The target is the intracellular proteinase inhibitor BsuPI domain-containing protein from Tumebacillus.

Target sequence: MLIVRTDKPVYHRDEIVRIQLSWTNDSEVPQEVTFASAQRFDVAVERVGQVVWQWSAGKFFAQVLSTLVIQPGDSRVFKVEWDQRGFDHQLVPLGSYAIRAWIKGTSDRGGTKIELL

Starting binder sequence: DKIIRALLSVLAQLYKSGNPRYIAAGDDVYKKIRENINSGDSKKLYLDVKEIISSYGAELEWDPDQ

Predicted complex (target, then binder):
């Protein structure tokens, strides 16, 4: 189960949006995932159904296998910061934004909403 | 060499990016790899390549010490 939380539900312009992904093994058996590259997760920010920023943009991930094991009831935490700038490095318009996240190579998805005022 | 293979995979991604800036980074990375592939110091090569990629405004996301 993937849960996405932000440090605040509402931000003023230019504030850093701090995003936390909590990936929990809510089953009763160890969960083992082998990742096809160094990338384990991604985060996209959307406005009106369009992606305005993605964490992996401008990042290059070595194509090396890695394995992560999560024991029952344990979690892995990933932290992401967003400066309210889109792919063109300009501040995005004010309004409502959806934050979506996923674990690479799995069906685990999560999301939340924020407001930029 | 595990590090060398990882760096070659990143080089391929830079060239496949379709972005002139990242393709130019790829040329510098390729030259660095070619000049140093037989040096025996893959960790130094990794650090040099990471620095090259950063100078083009990108990031190499991998830690060989993990």
């Amino acid at each position: 189960m993937l849960i996405v939380r932000t440090d605040k539900p509402v931000y003023h312009r230019d504030e850093i949006v701090r995003i936390q992904l909590s990936w929990t093994n809510d089953s009763e058996v160890p969960q083992e995932v082998t990742f096809a590259s160094a990338q384990r997760f991604d985060v996209a920010v959307e406005r009106v159904g369009q992606v305005v920023w993605q964490w992996s943009a401008g990042k290059f991930f070595a194509q090396v296998l890695s394995t992560l094991v999560i024991q029952p009831g344990d979690s892995r935490v990933f932290k992401v910061e967003w400066d309210q700038r889109g792919f063109d490095h300009q501040l995005v318009p004010l309004g409502s934004y959806a934050i979506r996240a996923w674990i690479k190579g799995t069906s685990d998805r999560g999301g939340t909403k924020i407001e930029l005022l | 060499d595990k590090i060398i293979r990882a760096l070659l995979s990143v080089l391929a991604q830079l060239y496949k990016s379709g972005n002139p800036r990242y393709i130019a980074a790829g040329d510098d990375v390729y030259k660095k790899i070619r000049e140093n592939i037989n040096s025996g110091d893959s960790k130094k090569l990794y650090l040099d390549v990471k620095e090259i990629i950063s100078s083009y405004g990108a990031e190499l996301e991998w830690d060989p010490d993990q």

Everything said here about structure and binding comes from computational prediction rather than measurement.

## Candidate 1: position 22

The first mutation is Y to I at position 22, in the binder's second helix, where the tyrosine rests against target F60. My read is a probable loss in affinity. The candidate has no reliable placement on the target, but I suspect the shorter isoleucine cannot cover F60 as a ring does. The starting design stays.

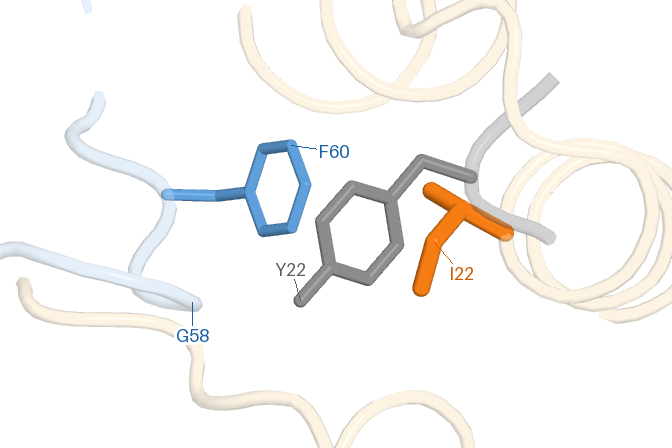
Y to I at position 22 beside target G58 and F60, with the old side chain gray, the new one orange and target residues blue. Only one of the repeated predictions is pictured each time, with dashes for its possible hydrogen bonds; a bond that most other predictions lack is treated as absent in the text.

## Candidate 2: positions 14 and 22

L to F at position 14, in the first helix, comes with Y to L at position 22. Both original residues touch target F60. The predicted effect on affinity is strongly detrimental. No dependable complex emerges; apparently the aromatic and aliphatic side chains around F60 cannot simply trade places.

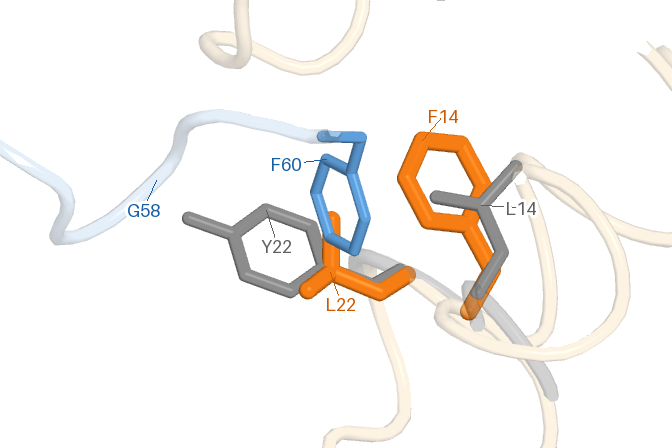
L to F at position 14 and Y to L at position 22, overlaid on the earlier pose with target G58 and F60.

## Candidate 3: positions 9 and 66

Next are S to F at position 9 and Q to E at position 66. The first-helix serine contacts target Q63 and hydrogen-bonds to its backbone, while the terminal glutamine has no lasting contact. Relative to the best design so far, predicted affinity falls sharply. The binding geometry is uncertain, but I suspect the phenylalanine, which adds bulk and removes the hydrogen-bonding hydroxyl.

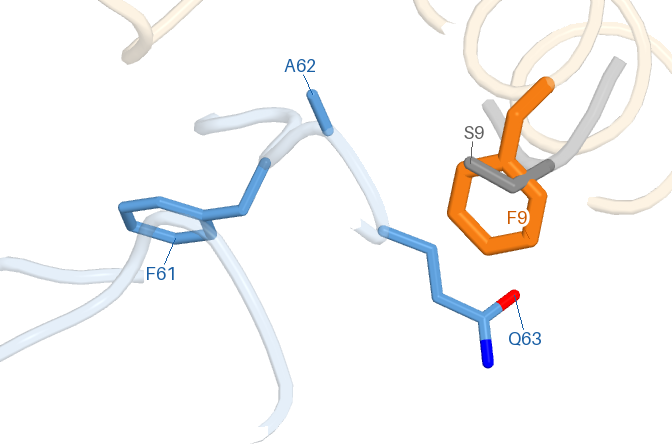
S to F at position 9, with target F61, A62 and Q63.

## Candidate 4: positions 9 and 62

The binder is altered by S to T at position 9, beside target Q63, and W to K at position 62, a loop residue lying against target A38, A62 and V64. Its modelled grip loosens greatly. The new contacts cannot be trusted, though lysine seems ill suited to that nonpolar patch, and threonine's extra methyl may crowd the target backbone.

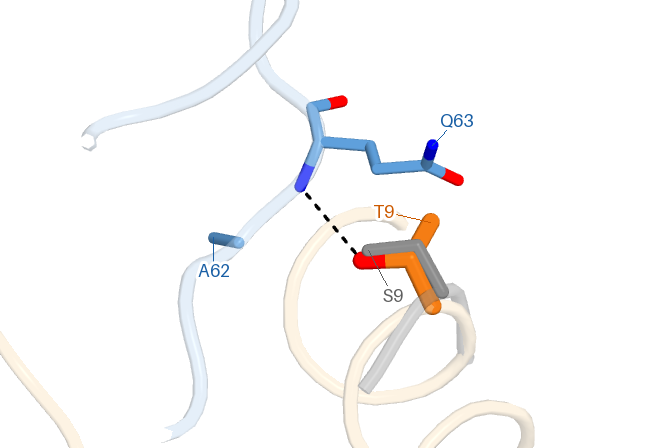
S to T at position 9, with target A62 and Q63.

## Candidate 5: position 9

S to N at position 9 changes only the serine that bonds to target Q63. In a word, the prediction is worse. The binder finds no convincing position. Polarity alone seems insufficient here, perhaps because only a short side chain fits so near the target backbone.

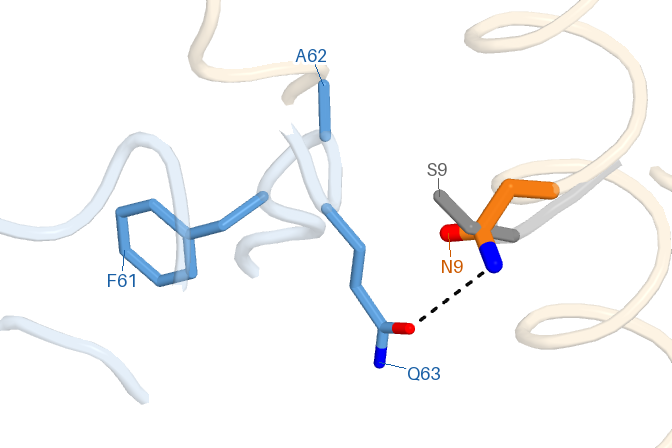
S to N at position 9, with target F61, A62 and Q63.

## Candidate 6: position 22

Y to M at position 22 replaces the ring lying against target F60. I read this as a probable loss in affinity. The complex is again uncertain, but flexible methionine and branched isoleucine both fall short, suggesting that tyrosine offers more than hydrophobicity, possibly its flat shape.

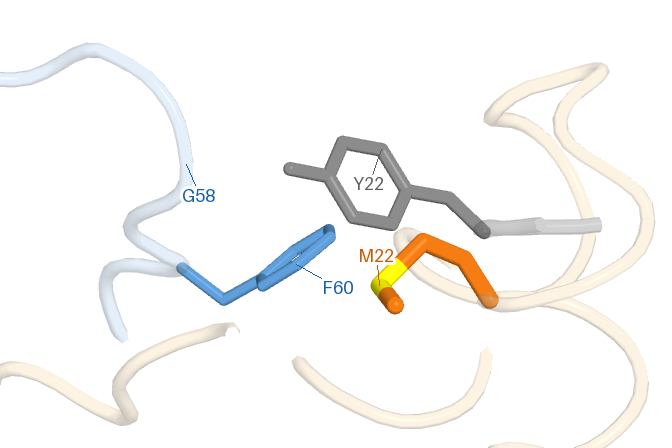
Y to M at position 22, with target G58 and F60.

## Candidate 7: position 66

Q to D at position 66 puts an acid at the binder's tail, which has no stable contact with the target. No real effect on affinity is expected. The aspartate finds no steady partner either, which probably explains the indifference. The mutation is not kept.

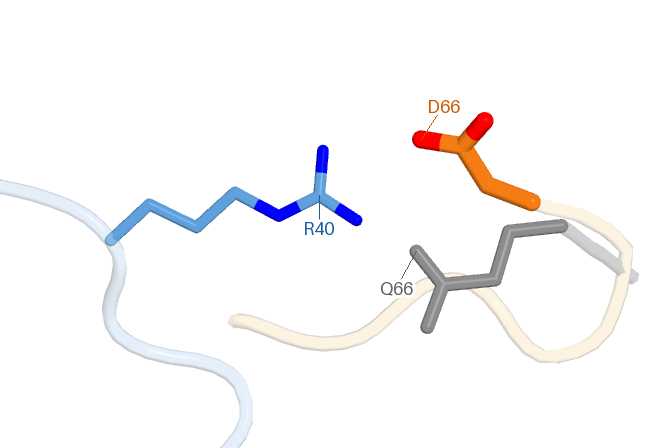
Q to D at position 66, with target R40.

## Candidate 8: positions 6 and 62

A to F at position 6 accompanies W to L at position 62. The first-helix alanine grazes target A62 and V64, which the tryptophan covers along with A38. Computed affinity drops far below that of the starting design. Without a credible complex, I can only suggest that phenylalanine crowds this patch or leucine underfills it.

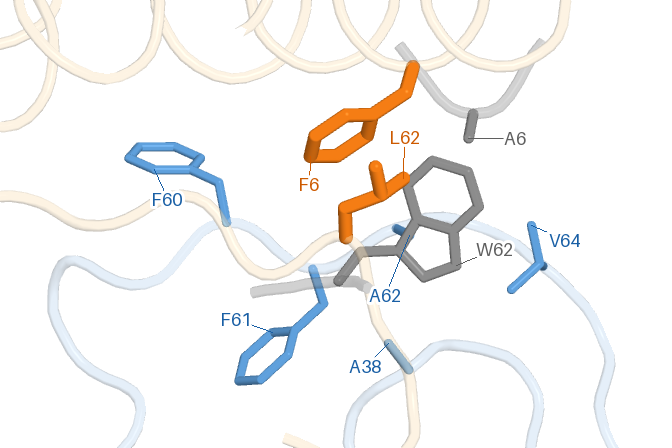
A to F at position 6 and W to L at position 62, with target A38, F60, F61, A62 and V64.

## Candidate 9: position 61

The binder's strand is altered by E to M at position 61. The glutamate lies against target K59 and F61, forms a salt bridge with K59, and pairs backbone to backbone with target F60. The predicted grip tightens greatly, making this the best design so far.

Methionine keeps the backbone bond and nestles against target W55, K59, F60 and F61, while binder E59 gains packing against K59. Filling this largely aromatic surface with a nonpolar chain seems worth more than the lost salt bridge.

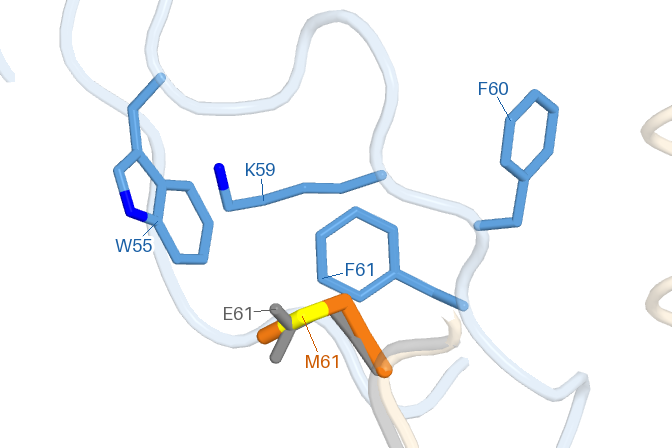
E to M at position 61, with target W55, K59, F60 and F61.

## Candidate 10: positions 14 and 61

L to A at position 14 trims a side chain touching target F60, and M to E at position 61 returns the acid to the surface formed by target W55 and K59 through F61. The prediction, in short, is much worse.

The salt bridge returns, but binder E59 loses its packing against target K59. The alanine still reaches target F60, now joined by binder V10 and I53. Undoing the methionine's gain could explain the loss, so the alanine's share is unclear. M61 stays.

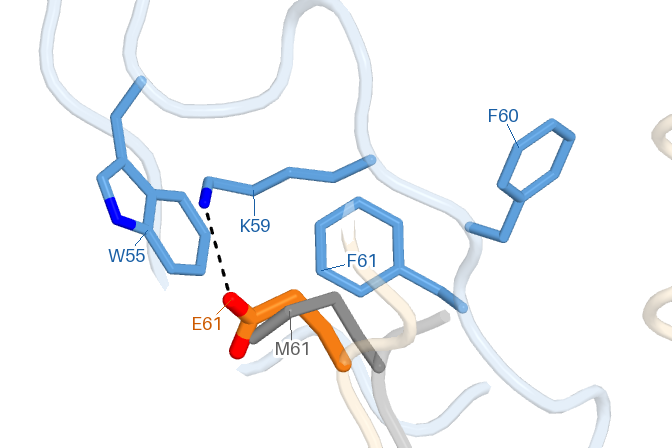
M to E at position 61, with target W55, K59, F60 and F61.

## Candidate 11: positions 59 and 60

The strand takes E to D at position 59 and L to F at position 60. Binder E59 makes backbone hydrogen bonds with target G58 and F60 and a salt bridge with K59; binder L60 only brushes F60. My read is a probable large loss in affinity. The docking is unresolved, but aspartate may reach the lysine poorly, or the new ring may disturb strand pairing.

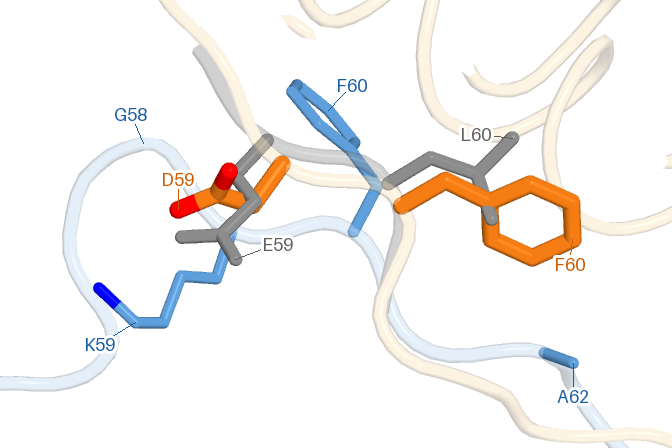
E to D at position 59 and L to F at position 60, with target G58, K59, F60 and A62.

## Candidate 12: positions 6 and 59

A to E at position 6, at the edge of target A62 and V64, is paired with E to K at position 59, the salt-bridge partner of target K59. The expected effect on affinity is severely detrimental. No trustworthy arrangement results. Either charge could be responsible, as one would face nonpolar residues and the other another lysine.

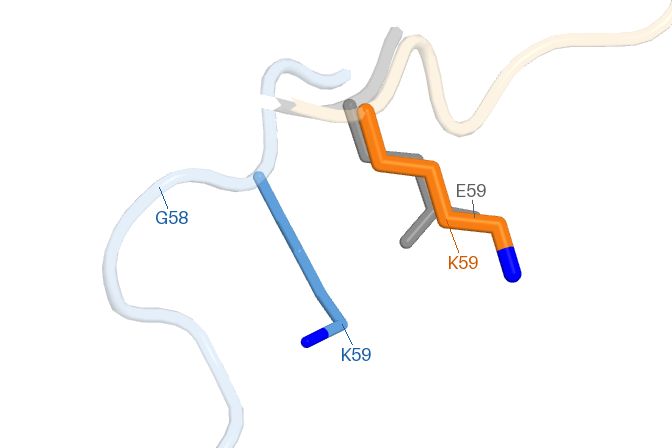
E to K at position 59, with target G58 and K59.

## Candidate 13: positions 6 and 62

Here the mutations are A to V at position 6 and W to L at position 62. The alanine skims target A62 and V64, and the tryptophan sits against both. Compared with the best design so far, predicted affinity decreases steeply.

Valine meets target A62, but leucine only grazes A38 and A62. Contacts shift elsewhere too: binder M61 gains a backbone bond to target A62 but loses packing against F60, and binder S9 loses its bond to target Q63. Leucine may be too small to hold this end in place, though valine could contribute.

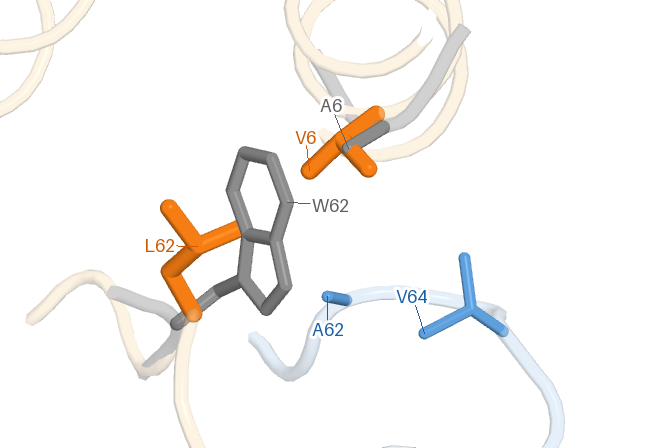
A to V at position 6 and W to L at position 62, with target A62 and V64.

## Candidate 14: position 58

The binder is altered by A to G at position 58, a loop residue touching target F60. Its modelled grip stays about as it was. Glycine only skims target G58 and F60, and binder Q13 stops packing against F60, so these contacts seem to contribute little. The alanine is retained.

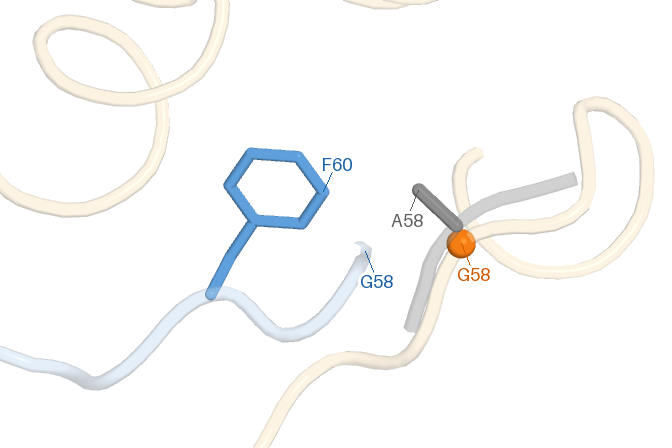
A to G at position 58, with target G58 and F60.

## Candidate 15: positions 6 and 58

A to L at position 6 and A to L at position 58 enlarge two small residues, the first just reaching target A62 and V64, the second touching target F60. I would sum up the prediction as far worse. The binder cannot be placed reliably, perhaps because one or both sites lack room for leucine.

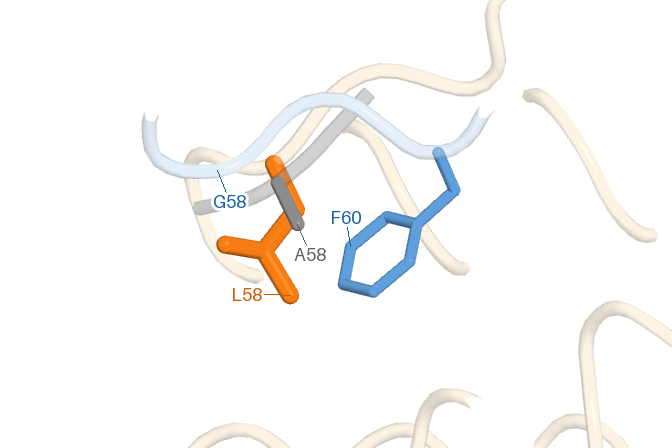
A to L at position 58, with target G58 and F60.

## Candidate 16: positions 59 and 62

E to R at position 59 replaces the partner of target K59, and W to K at position 62 replaces the ring over target A62 and V64. My read is that affinity probably falls a long way. There is no clear binding mode, but charge repulsion and lost nonpolar cover are both plausible causes.

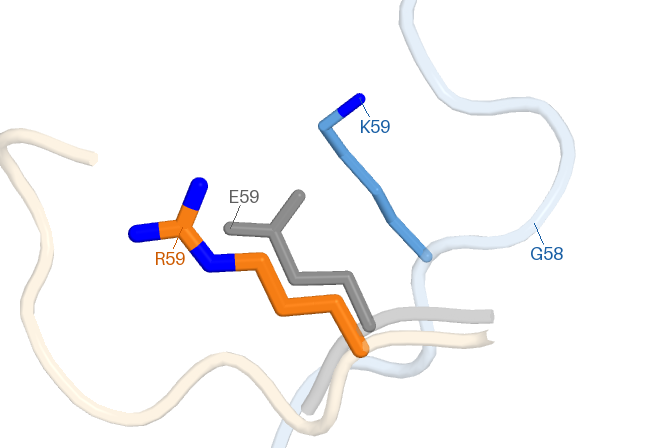
E to R at position 59, with target G58 and K59.

## Candidate 17: positions 6 and 14

The first helix takes A to E at position 6, bordering target A62 and V64, and L to I at position 14, against target F60. The computed effect on affinity is heavily detrimental. The interface is too uncertain to inspect. The acid may be poorly accommodated, or isoleucine's branching may spoil the fit around F60.

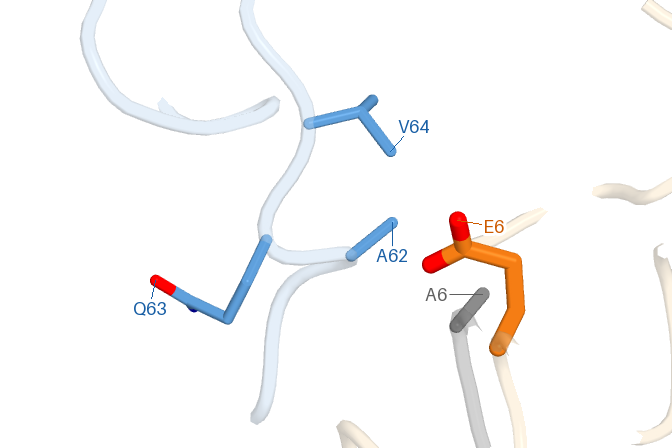
A to E at position 6, with target A62, Q63 and V64.

## Candidate 18: positions 12 and 62

A to P at position 12, a first-helix site with no regular target contact, joins W to F at position 62, over target A62 and V64. Against the best design so far, predicted affinity increases, and both mutations are carried forward.

Phenylalanine keeps both contacts, and proline stays off the interface. Binder M61 gains a backbone bond to target A62, while binder V10 loses touch with that residue. A smaller ring may let the strands pair further, but proline could also reshape the helix, so neither gets sole credit.

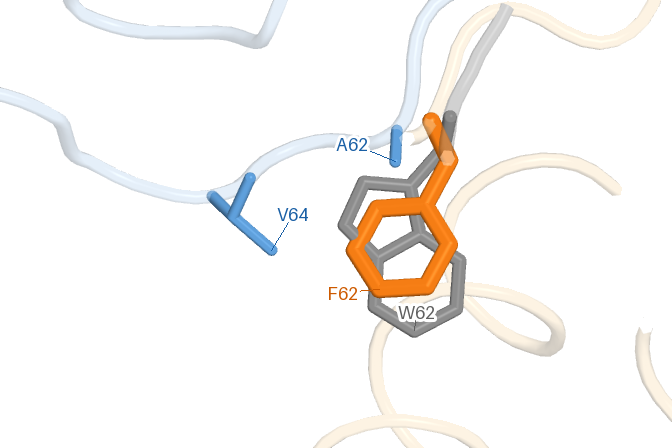
W to F at position 62, with target A62 and V64.

## Candidate 19: positions 2 and 13

The first helix is altered by K to P at position 2 and Q to Y at position 13. The lysine has no steady target partner; the glutamine touches target F60 and hydrogen-bonds to the backbone of F61. The binder's predicted grip tightens, and both mutations are kept.

Tyrosine lies against target F60 and Q63, hydrogen-bonding to Q63 instead of F61. Binder V10 picks up target F60 and A62, while binder F62 loses target V64. The tyrosine's broader coverage is a plausible cause, although proline, which makes no lasting contact, may suit the start of the helix.

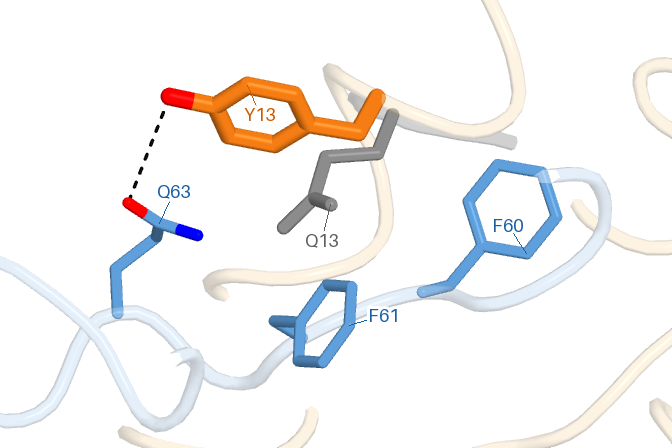
Q to Y at position 13, with target F60, F61 and Q63.

## What the target wants

Candidate 19 is the best design overall. It carries P2, P12, Y13, M61 and F62, has a confidently modelled interface, and is predicted to bind far better than the starting design.

Final binder sequence: DPIIRALLSVLPYLYKSGNPRYIAAGDDVYKKIRENINSGDSKKLYLDVKEIISSYGAELMFDPDQ

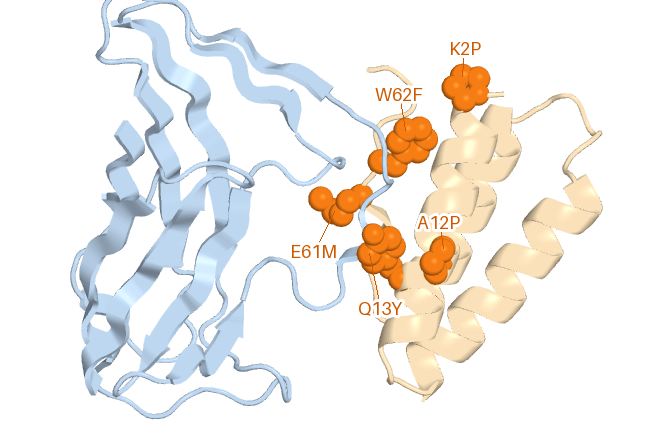
The final complex, with the target pale blue, the binder pale orange and side chains that differ from the start as orange spheres.

The predictions favor a binder that pairs a strand with the backbone of target G58, F60 and A62 and surrounds target F60 with nonpolar and aromatic side chains, here V10, Y13, L14, Y22 and A58. Single mutations give the clearest preferences in the binder: methionine over glutamate at 61, tyrosine over isoleucine or methionine at 22, and serine over asparagine at 9.

More tentatively, paired mutations favor glutamate at binder position 59 opposite target K59, an aromatic ring at 62, tyrosine at 13 and small residues at 6 and 58. They argue against positive charge at 59, lysine or leucine at 62, bulk or acid at 6, and replacing L14. The two prolines are never tested alone, so their own value remains open.